# Tuning a nanobody against SdhE

The target is the FAD assembly factor SdhE.

Target sequence: MTGLILSSAELDPRRRRILFRCWHRGIREMDLILGQFAEAEIAQMDEATLDELERIMSEEDQDLVKYITGASPVPAHLQTPLFERIAACRPDFSPVTLEGLGRSE

Starting nanobody, numbered sequentially along the chain: QVQLQESGGGLVQPGGSLRLSCAASGSISISLYDGWYRQVPGKERELVATINARGNTRFADSARGRFTISRGNAKNTVYLQMNNLKPEDTAVYYCWSLFDGDRLYSTWGQGTQVTVSS

The predicted pose of the binder on its target:
Amino acid sequence: MTGLILSSAELDPRRRRILFRCWHRGIREMDLILGQFAEAEIAQMDEATLDELERIMSEEDQDLVKYITGASPVPAHLQTPLFERIAACRPDFSPVTLEGLGRSE
Amino acid sequence: QVQLQESGGGLVQPGGSLRLSCAASGSISISLYDGWYRQVPGKERELVATINARGNTRFADSARGRFTISRGNAKNTVYLQMNNLKPEDTAVYYCWSLFDGDRLYSTWGQGTQVTVSS
Repeated sequence: MTGLILSSAELDPRRRRILFRCWHRGIREMDLILGQFAEAEIAQMDEATLDELERIMSEEDQDLVKYITGASPVPAHLQTPLFERIAACRPDFSPVTLEGLGRSE
Repeated sequence: QVQLQESGGGLVQPGGSLRLSCAASGSISISLYDGWYRQVPGKERELVATINARGNTRFADSARGRFTISRGNAKNTVYLQMNNLKPEDTAVYYCWSLFDGDRLYSTWGQGTQVTVSS
């Protein structure tokens, strides 16, 4: 029954930096999409998966969101199990989630 | 910029059904996410259901099995079918959408009241 969300203070420096970058892309909706996903999964990612996450994060947000939501076909270099999990995530865009975003910093 | 307007709210008895509509107007961009949220006075706005451009849906636990979310043929209207309504479903229901215009933007409707009481 435990669904605890790990605080960034319990993560190693690399994971803390990646999580911070997921929450601070500068576009509210992308912060919520990537930040909520990473907060739920980053503690369990191995180094190769972290490398892949960083590569996905290098995409331009307007393109990335269309791949994630299915508005555009996913390019071959993003057709990976990690990307499939990101695309399966269903973020919460409520005002409360934005307030919680500040707490996760 | 797109404007959203909810309709279909009202008073209904427990066990009843309502269908909420969210109409998008203005210059219509592709909707990447659409959703329904609800708010009880004094409480935080909470997720009810979302649907993405691929058609994948998510429901709050309280809504799963009773509510469905869908889009109209032209993707300019989003529906929330609410069945087997309960008093705890009483709230203001807001639609929300994320659009791909000149840049990403999202917007909320103004809300429609749903009241479930005998």

The structures here are predicted, and every binding outcome is computed from them rather than measured.

## 1. Y33->H and L104->F

This mutant combines Y33->H in CDR1 with L104->F in CDR3 and is predicted to bind more weakly than the starting design, which is kept. Originally, binder Y33 rests against target I33, T69, P91 and F93, while binder L104 meets target I27, Q62 and V65. Histidine may be too polar for the first patch, or phenylalanine too bulky for the second, but the mutant has no reliable modelled pose and the effects cannot be separated.

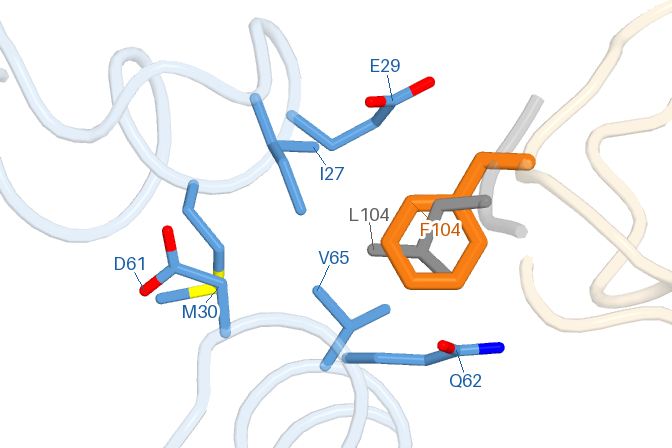
L104->F beside target I27, Q62 and V65, with the old side chain gray, the new one orange and target residues blue. Each close-up shows one of several predicted models, with close polar atoms joined by dashes; the text counts only contacts that most of the models share.

## 2. R58->Q

R58->Q in CDR2 leaves predicted binding about the same and is not adopted. The arginine lies against target R90 and hydrogen-bonds to its backbone. Glutamine keeps the packing but bonds to the backbone of target A88, while binder R54 loses its bonds to target Y67 and I68 and its packing with T69. This region seems to tolerate some rearrangement of hydrogen bonds.

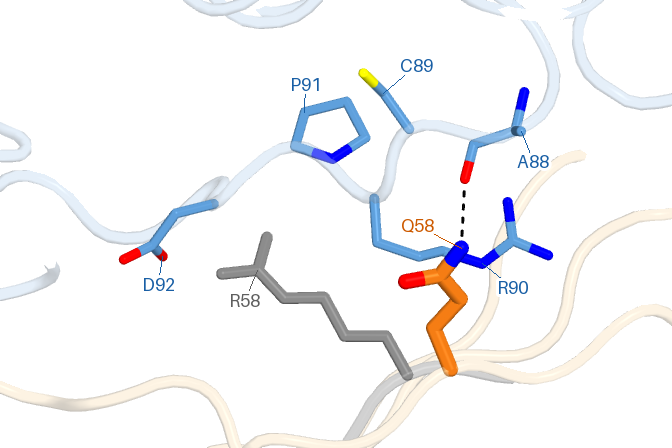
R58->Q beside target A88, R90 and P91.

## 3. L32->I and D100->N

With L32->I in CDR1 and D100->N in CDR3, predicted affinity falls sharply. In the starting design, binder L32 touches target V65 and T69, and binder D100 forms a hydrogen bond with target Q62 and a salt bridge with K66. Isoleucine branches closer to the backbone than leucine, and asparagine lacks the charge for a salt bridge. Either change could matter, but the mutant cannot be placed with confidence.

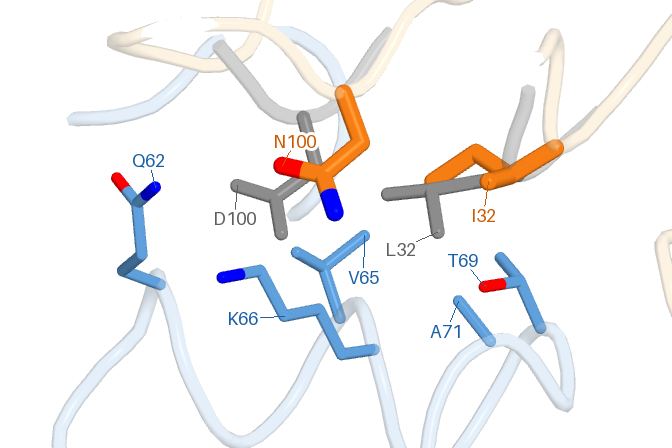
L32->I and D100->N near target Q62, V65, K66 and T69.

## 4. A53->L and D100->Y

Pairing A53->L in CDR2 with D100->Y is predicted to impair binding. Binder A53 sits against target T69 and A71, sharing a backbone hydrogen bond with T69. Both mutations add bulk, and tyrosine gives up the negative charge facing target K66. Without a dependable pose, this mutant alone cannot show which change is responsible.

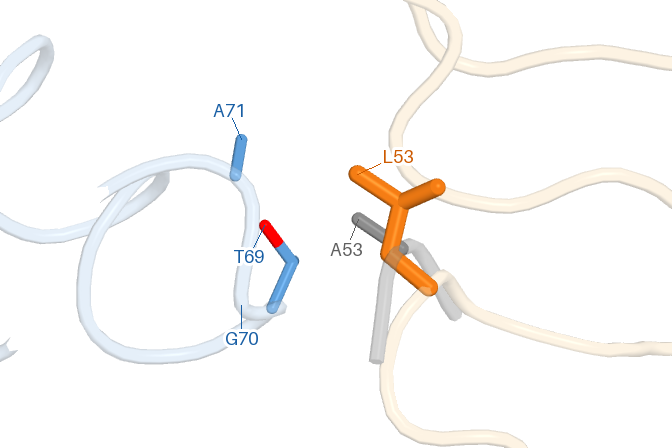
A53->L next to target T69, G70 and A71.

## 5. D102->Q

Predicted affinity holds roughly steady after D102->Q in CDR3, so the starting design stays. Both side chains only graze target Q62, suggesting that this charge contributes little. Elsewhere, binder N56 loses contact with target R90 at no evident cost.

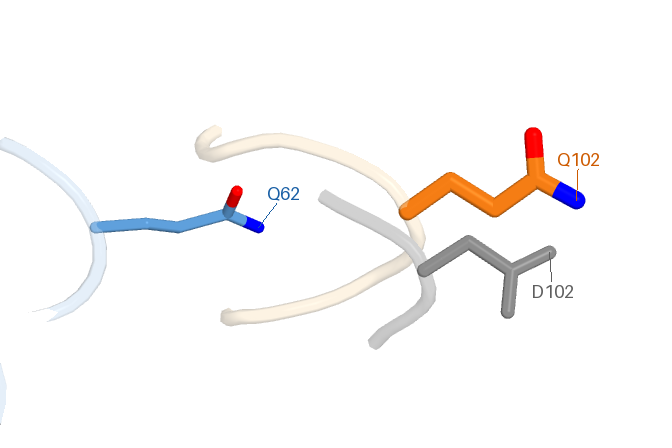
D102->Q near target Q62.

## 6. S106->G

S106->G in CDR3 makes little difference to predicted binding and is not carried forward. The serine hydrogen-bonds to target E29, whereas glycine finds no lasting contact, and the nanobody shifts. Binder I30, Y37 and R45 gain contacts with target A71, T97 and L101, respectively, while binder Y37 lets go of target F93 and binder A53 loses its packing with target T69. The gains may offset the losses.

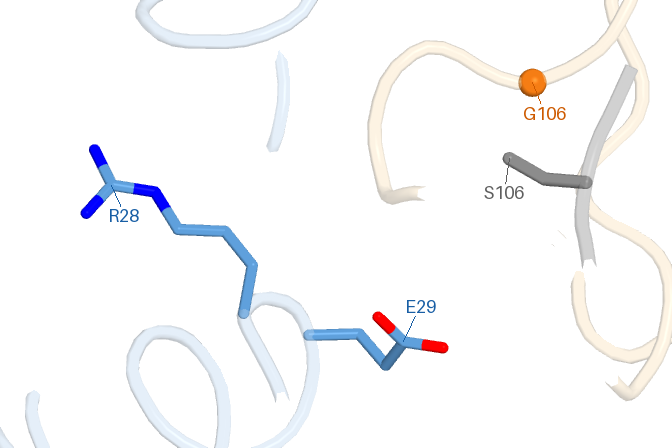
S106->G beside target R28 and E29.

## 7. R103->S

The CDR3 mutant R103->S is predicted to bind about as tightly as the starting design, which remains the best design so far. Arginine and serine each make only glancing contact with target Q62, so the long, charged side chain probably adds little.

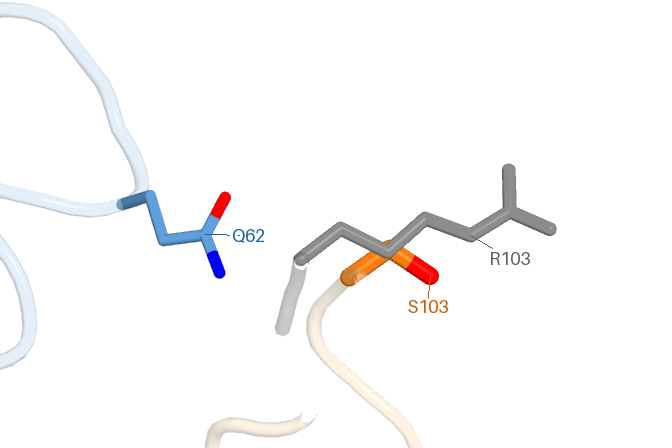
R103->S near target Q62.

## 8. R54->N and L104->Q

Predicted binding is weaker with R54->N in CDR2 and L104->Q. Binder R54 hydrogen-bonds to the backbone of target Y67 and I68, which the shorter asparagine may not reach. At binder position 104, glutamine puts an amide where leucine meets the nonpolar target residues I27 and V65. Both explanations are tentative, since the mutations come together and the pose is uncertain.

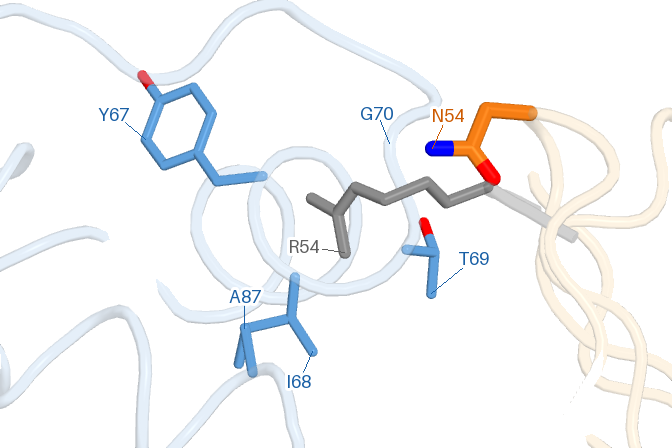
R54->N beside target Y67, I68, T69 and G70.

## 9. G101->Y

G101->Y in CDR3 leaves predicted affinity essentially unchanged and is set aside. The glycine backbone hydrogen-bonds to target Q62, but tyrosine makes no consistent contact, and binder N56 also loses touch with target R90. The glycine's bond appears dispensable, and the added ring finds no surface to cover.

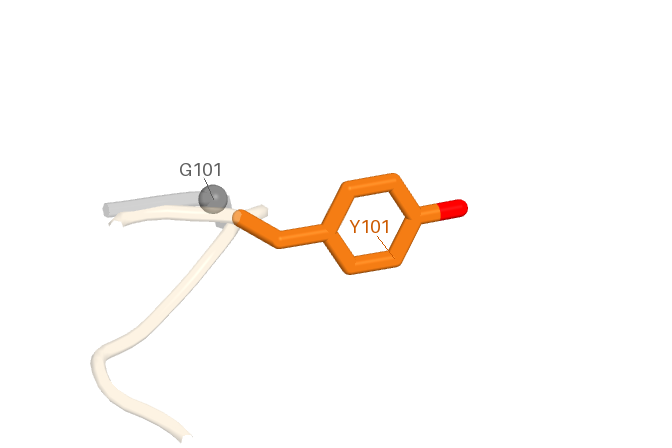
G101->Y, with no target residue close enough to be drawn.

## 10. L32->H

L32->H is predicted to bind much more weakly than the starting design. Leucine lies against target V65 and T69, one helical turn apart, whose methyl groups suit an aliphatic partner. A flat, polar histidine probably matches them poorly, although no trustworthy pose emerges to confirm this.

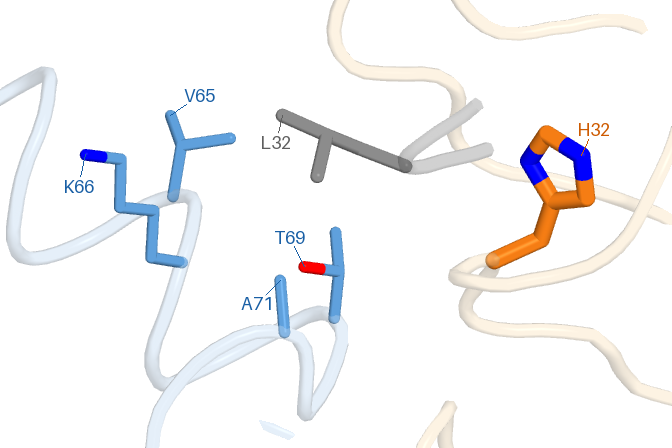
L32->H facing target V65, K66 and T69.

## 11. L32->N

Predicted affinity also falls steeply with L32->N, and leucine is retained. The pose is again unresolved. Asparagine resembles leucine in outline but is polar, which suggests that target V65 and T69 need hydrophobic cover. Shape may matter too, given the isoleucine in mutant 3, though D100->N clouds that comparison.

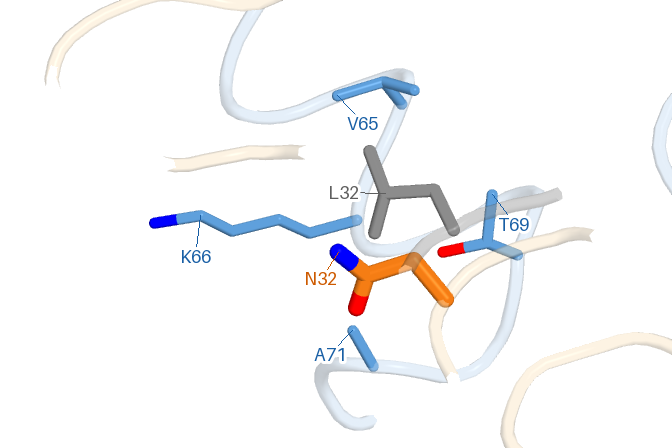
L32->N facing target V65, K66 and T69.

## 12. A53->L

On its own, A53->L is predicted to improve binding, and this mutant becomes the best design so far. Leucine still touches target T69 and A71, though the backbone hydrogen bond to T69 is lost. Binder L47 gains contact with target D92, and binder N56 trades its packing against target R90 for a hydrogen bond to the backbone of A87.

The larger side chain may cover this junction of helix and loop more fully, or the benefit may come from the adjustments elsewhere. In hindsight, D100->Y is the likely liability in mutant 4.

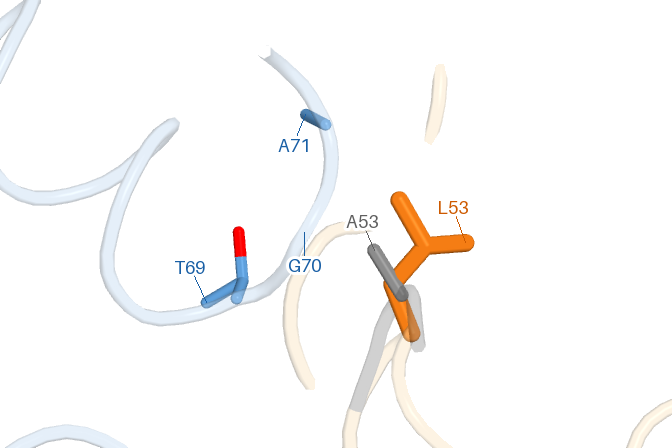
A53->L next to target T69, G70 and A71.

## 13. Y33->I

Adding Y33->I to the design carrying L53 is predicted to impair binding severely. The tyrosine spans target I33, T69, P91 and F93, whereas isoleucine reaches only T69 and F93. Binder L53 regains the backbone bond to target T69 but stops packing against it, and binder L47 loses target D92. Hydrophobicity alone seems insufficient, as this patch appears to need the ring's reach.

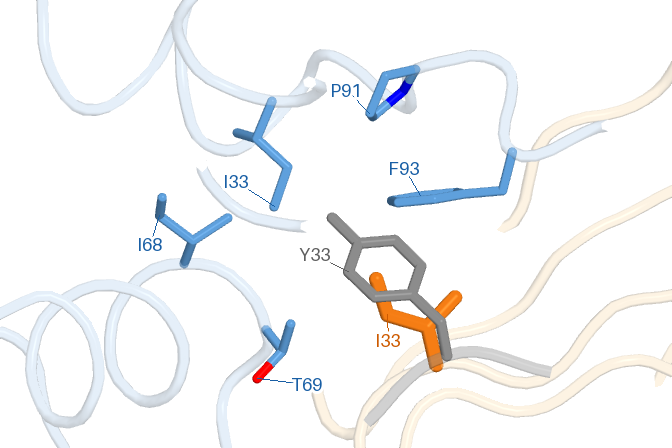
Y33->I among target I33, T69, P91 and F93.

## 14. Y33->I and R58->Q

With Y33->I and R58->Q together, predicted binding is far weaker than for the best design so far. The new isoleucine touches only target T69. Glutamine stays against target R90 but loses the arginine's bond to that residue's backbone and its contact with target D92. Since Y33->I is costly alone and R58->Q is about neutral in the starting design, the missing tyrosine is probably the main cause.

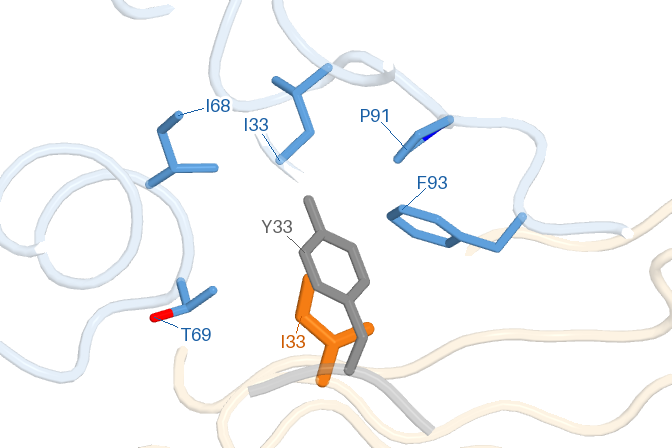
Y33->I near target I33, I68, T69, P91 and F93.

## 15. N56->L and R58->K

The CDR2 pair N56->L and R58->K is predicted to bind much more tightly, and both mutations join L53 in the best design so far. At binder position 56, a hydrogen bond to the backbone of target A87 gives way to leucine packing against target A88 and R90. Lysine preserves the packing and backbone bond with target R90, and touches P91 in place of D92.

Leucine plausibly suits the methyl group of target A88 and the aliphatic stem of R90, since even a charged residue offers nonpolar surface. The slimmer lysine may also fit the target loop better. Neither mutation is tested alone, so the credit belongs to the pair.

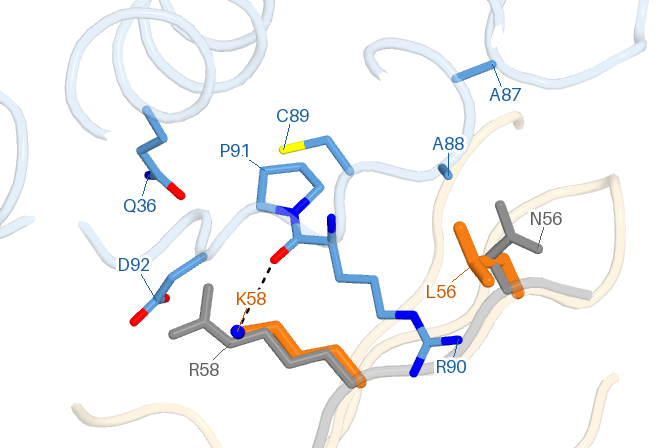
N56->L and R58->K along target A87, A88, R90, P91 and D92.

## 16. Y33->I and K58->Q

Introducing Y33->I and K58->Q into this design makes predicted affinity fall sharply, and neither is kept. Isoleucine loses the tyrosine's contacts with target I33 and P91. Glutamine still lies against target R90 but bonds to the backbone of P91 instead. Among other shifts, binder Y37 loses its hydrogen bond to target D92 and binder R45 leaves target P95. The lost ring is again the likelier cause, though glutamine may contribute.

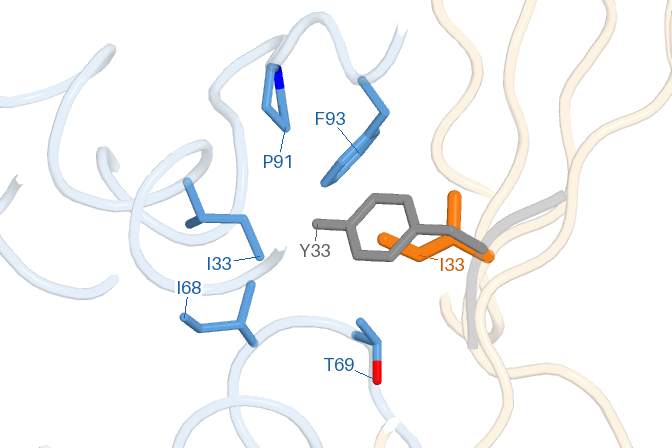
Y33->I beside target I33, T69, P91 and F93.

## 17. Y33->I

Y33->I alone, in the design carrying L53, L56 and K58, is predicted to bind far more weakly, so tyrosine stays. Contacts with target I33 and P91 disappear again. Binder N52 and L53 gain contacts around target T69 and G70, although L53 loses its packing with T69. The remodelled CDR2 apparently cannot make up for the missing tyrosine.

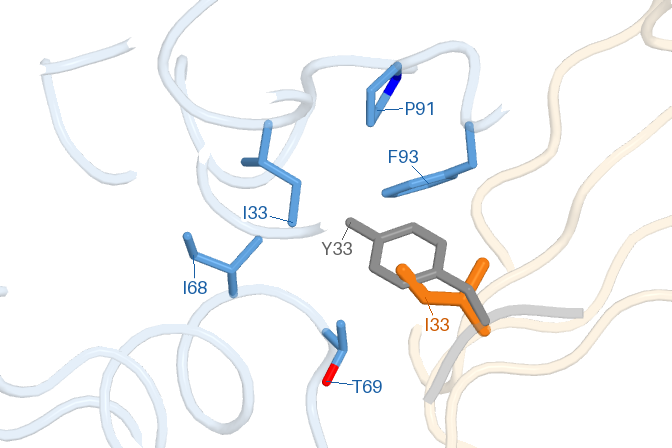
Y33->I among target I33, I68, T69, P91 and F93.

## The final design and what the predictions favor

The best design overall is mutant 15, carrying A53->L, N56->L and R58->K. It is predicted to bind much more tightly than the starting nanobody, and its interface is modelled with confidence.

Final sequence: QVQLQESGGGLVQPGGSLRLSCAASGSISISLYDGWYRQVPGKERELVATINLRGLTKFADSARGRFTISRGNAKNTVYLQMNNLKPEDTAVYYCWSLFDGDRLYSTWGQGTQVTVSS

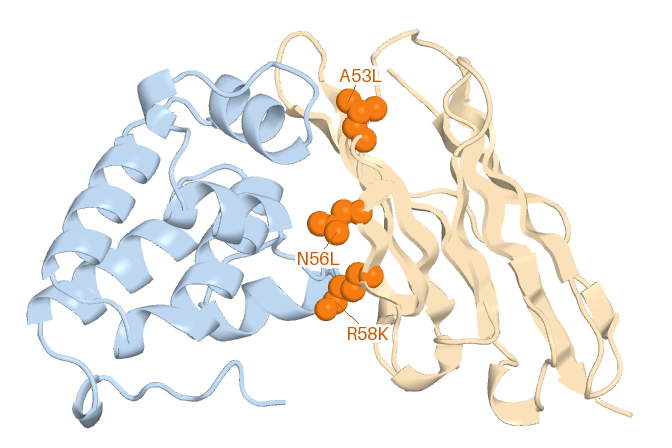
The whole final complex, with the target pale blue, the binder pale orange and the side chains from A53->L, N56->L and R58->K as orange spheres.

The predictions favor keeping two CDR1 side chains: aliphatic L32 against target V65 and T69, and aromatic Y33 across target I33, T69, P91 and F93. In CDR2, they favor leucine at 53 against target T69 and A71, and the combination of leucine at 56 with lysine at 58, which supplies packing and a hydrogen bond around target R90.

The favored design also retains binder R54 bonded to the target backbone, D100 paired with target K66, and L104 against target I27 and V65, though the evidence for these comes only from double mutants. Its framework contributes through Y37, which bonds to target D92 and F93 but is never varied.

The changes tried at binder positions 101, 102, 103 and 106 barely move predicted binding. What the predictions most clearly disfavor is a polar side chain at binder position 32 or a shorter aliphatic one in place of Y33, and, less certainly, removing the negative charge at 100.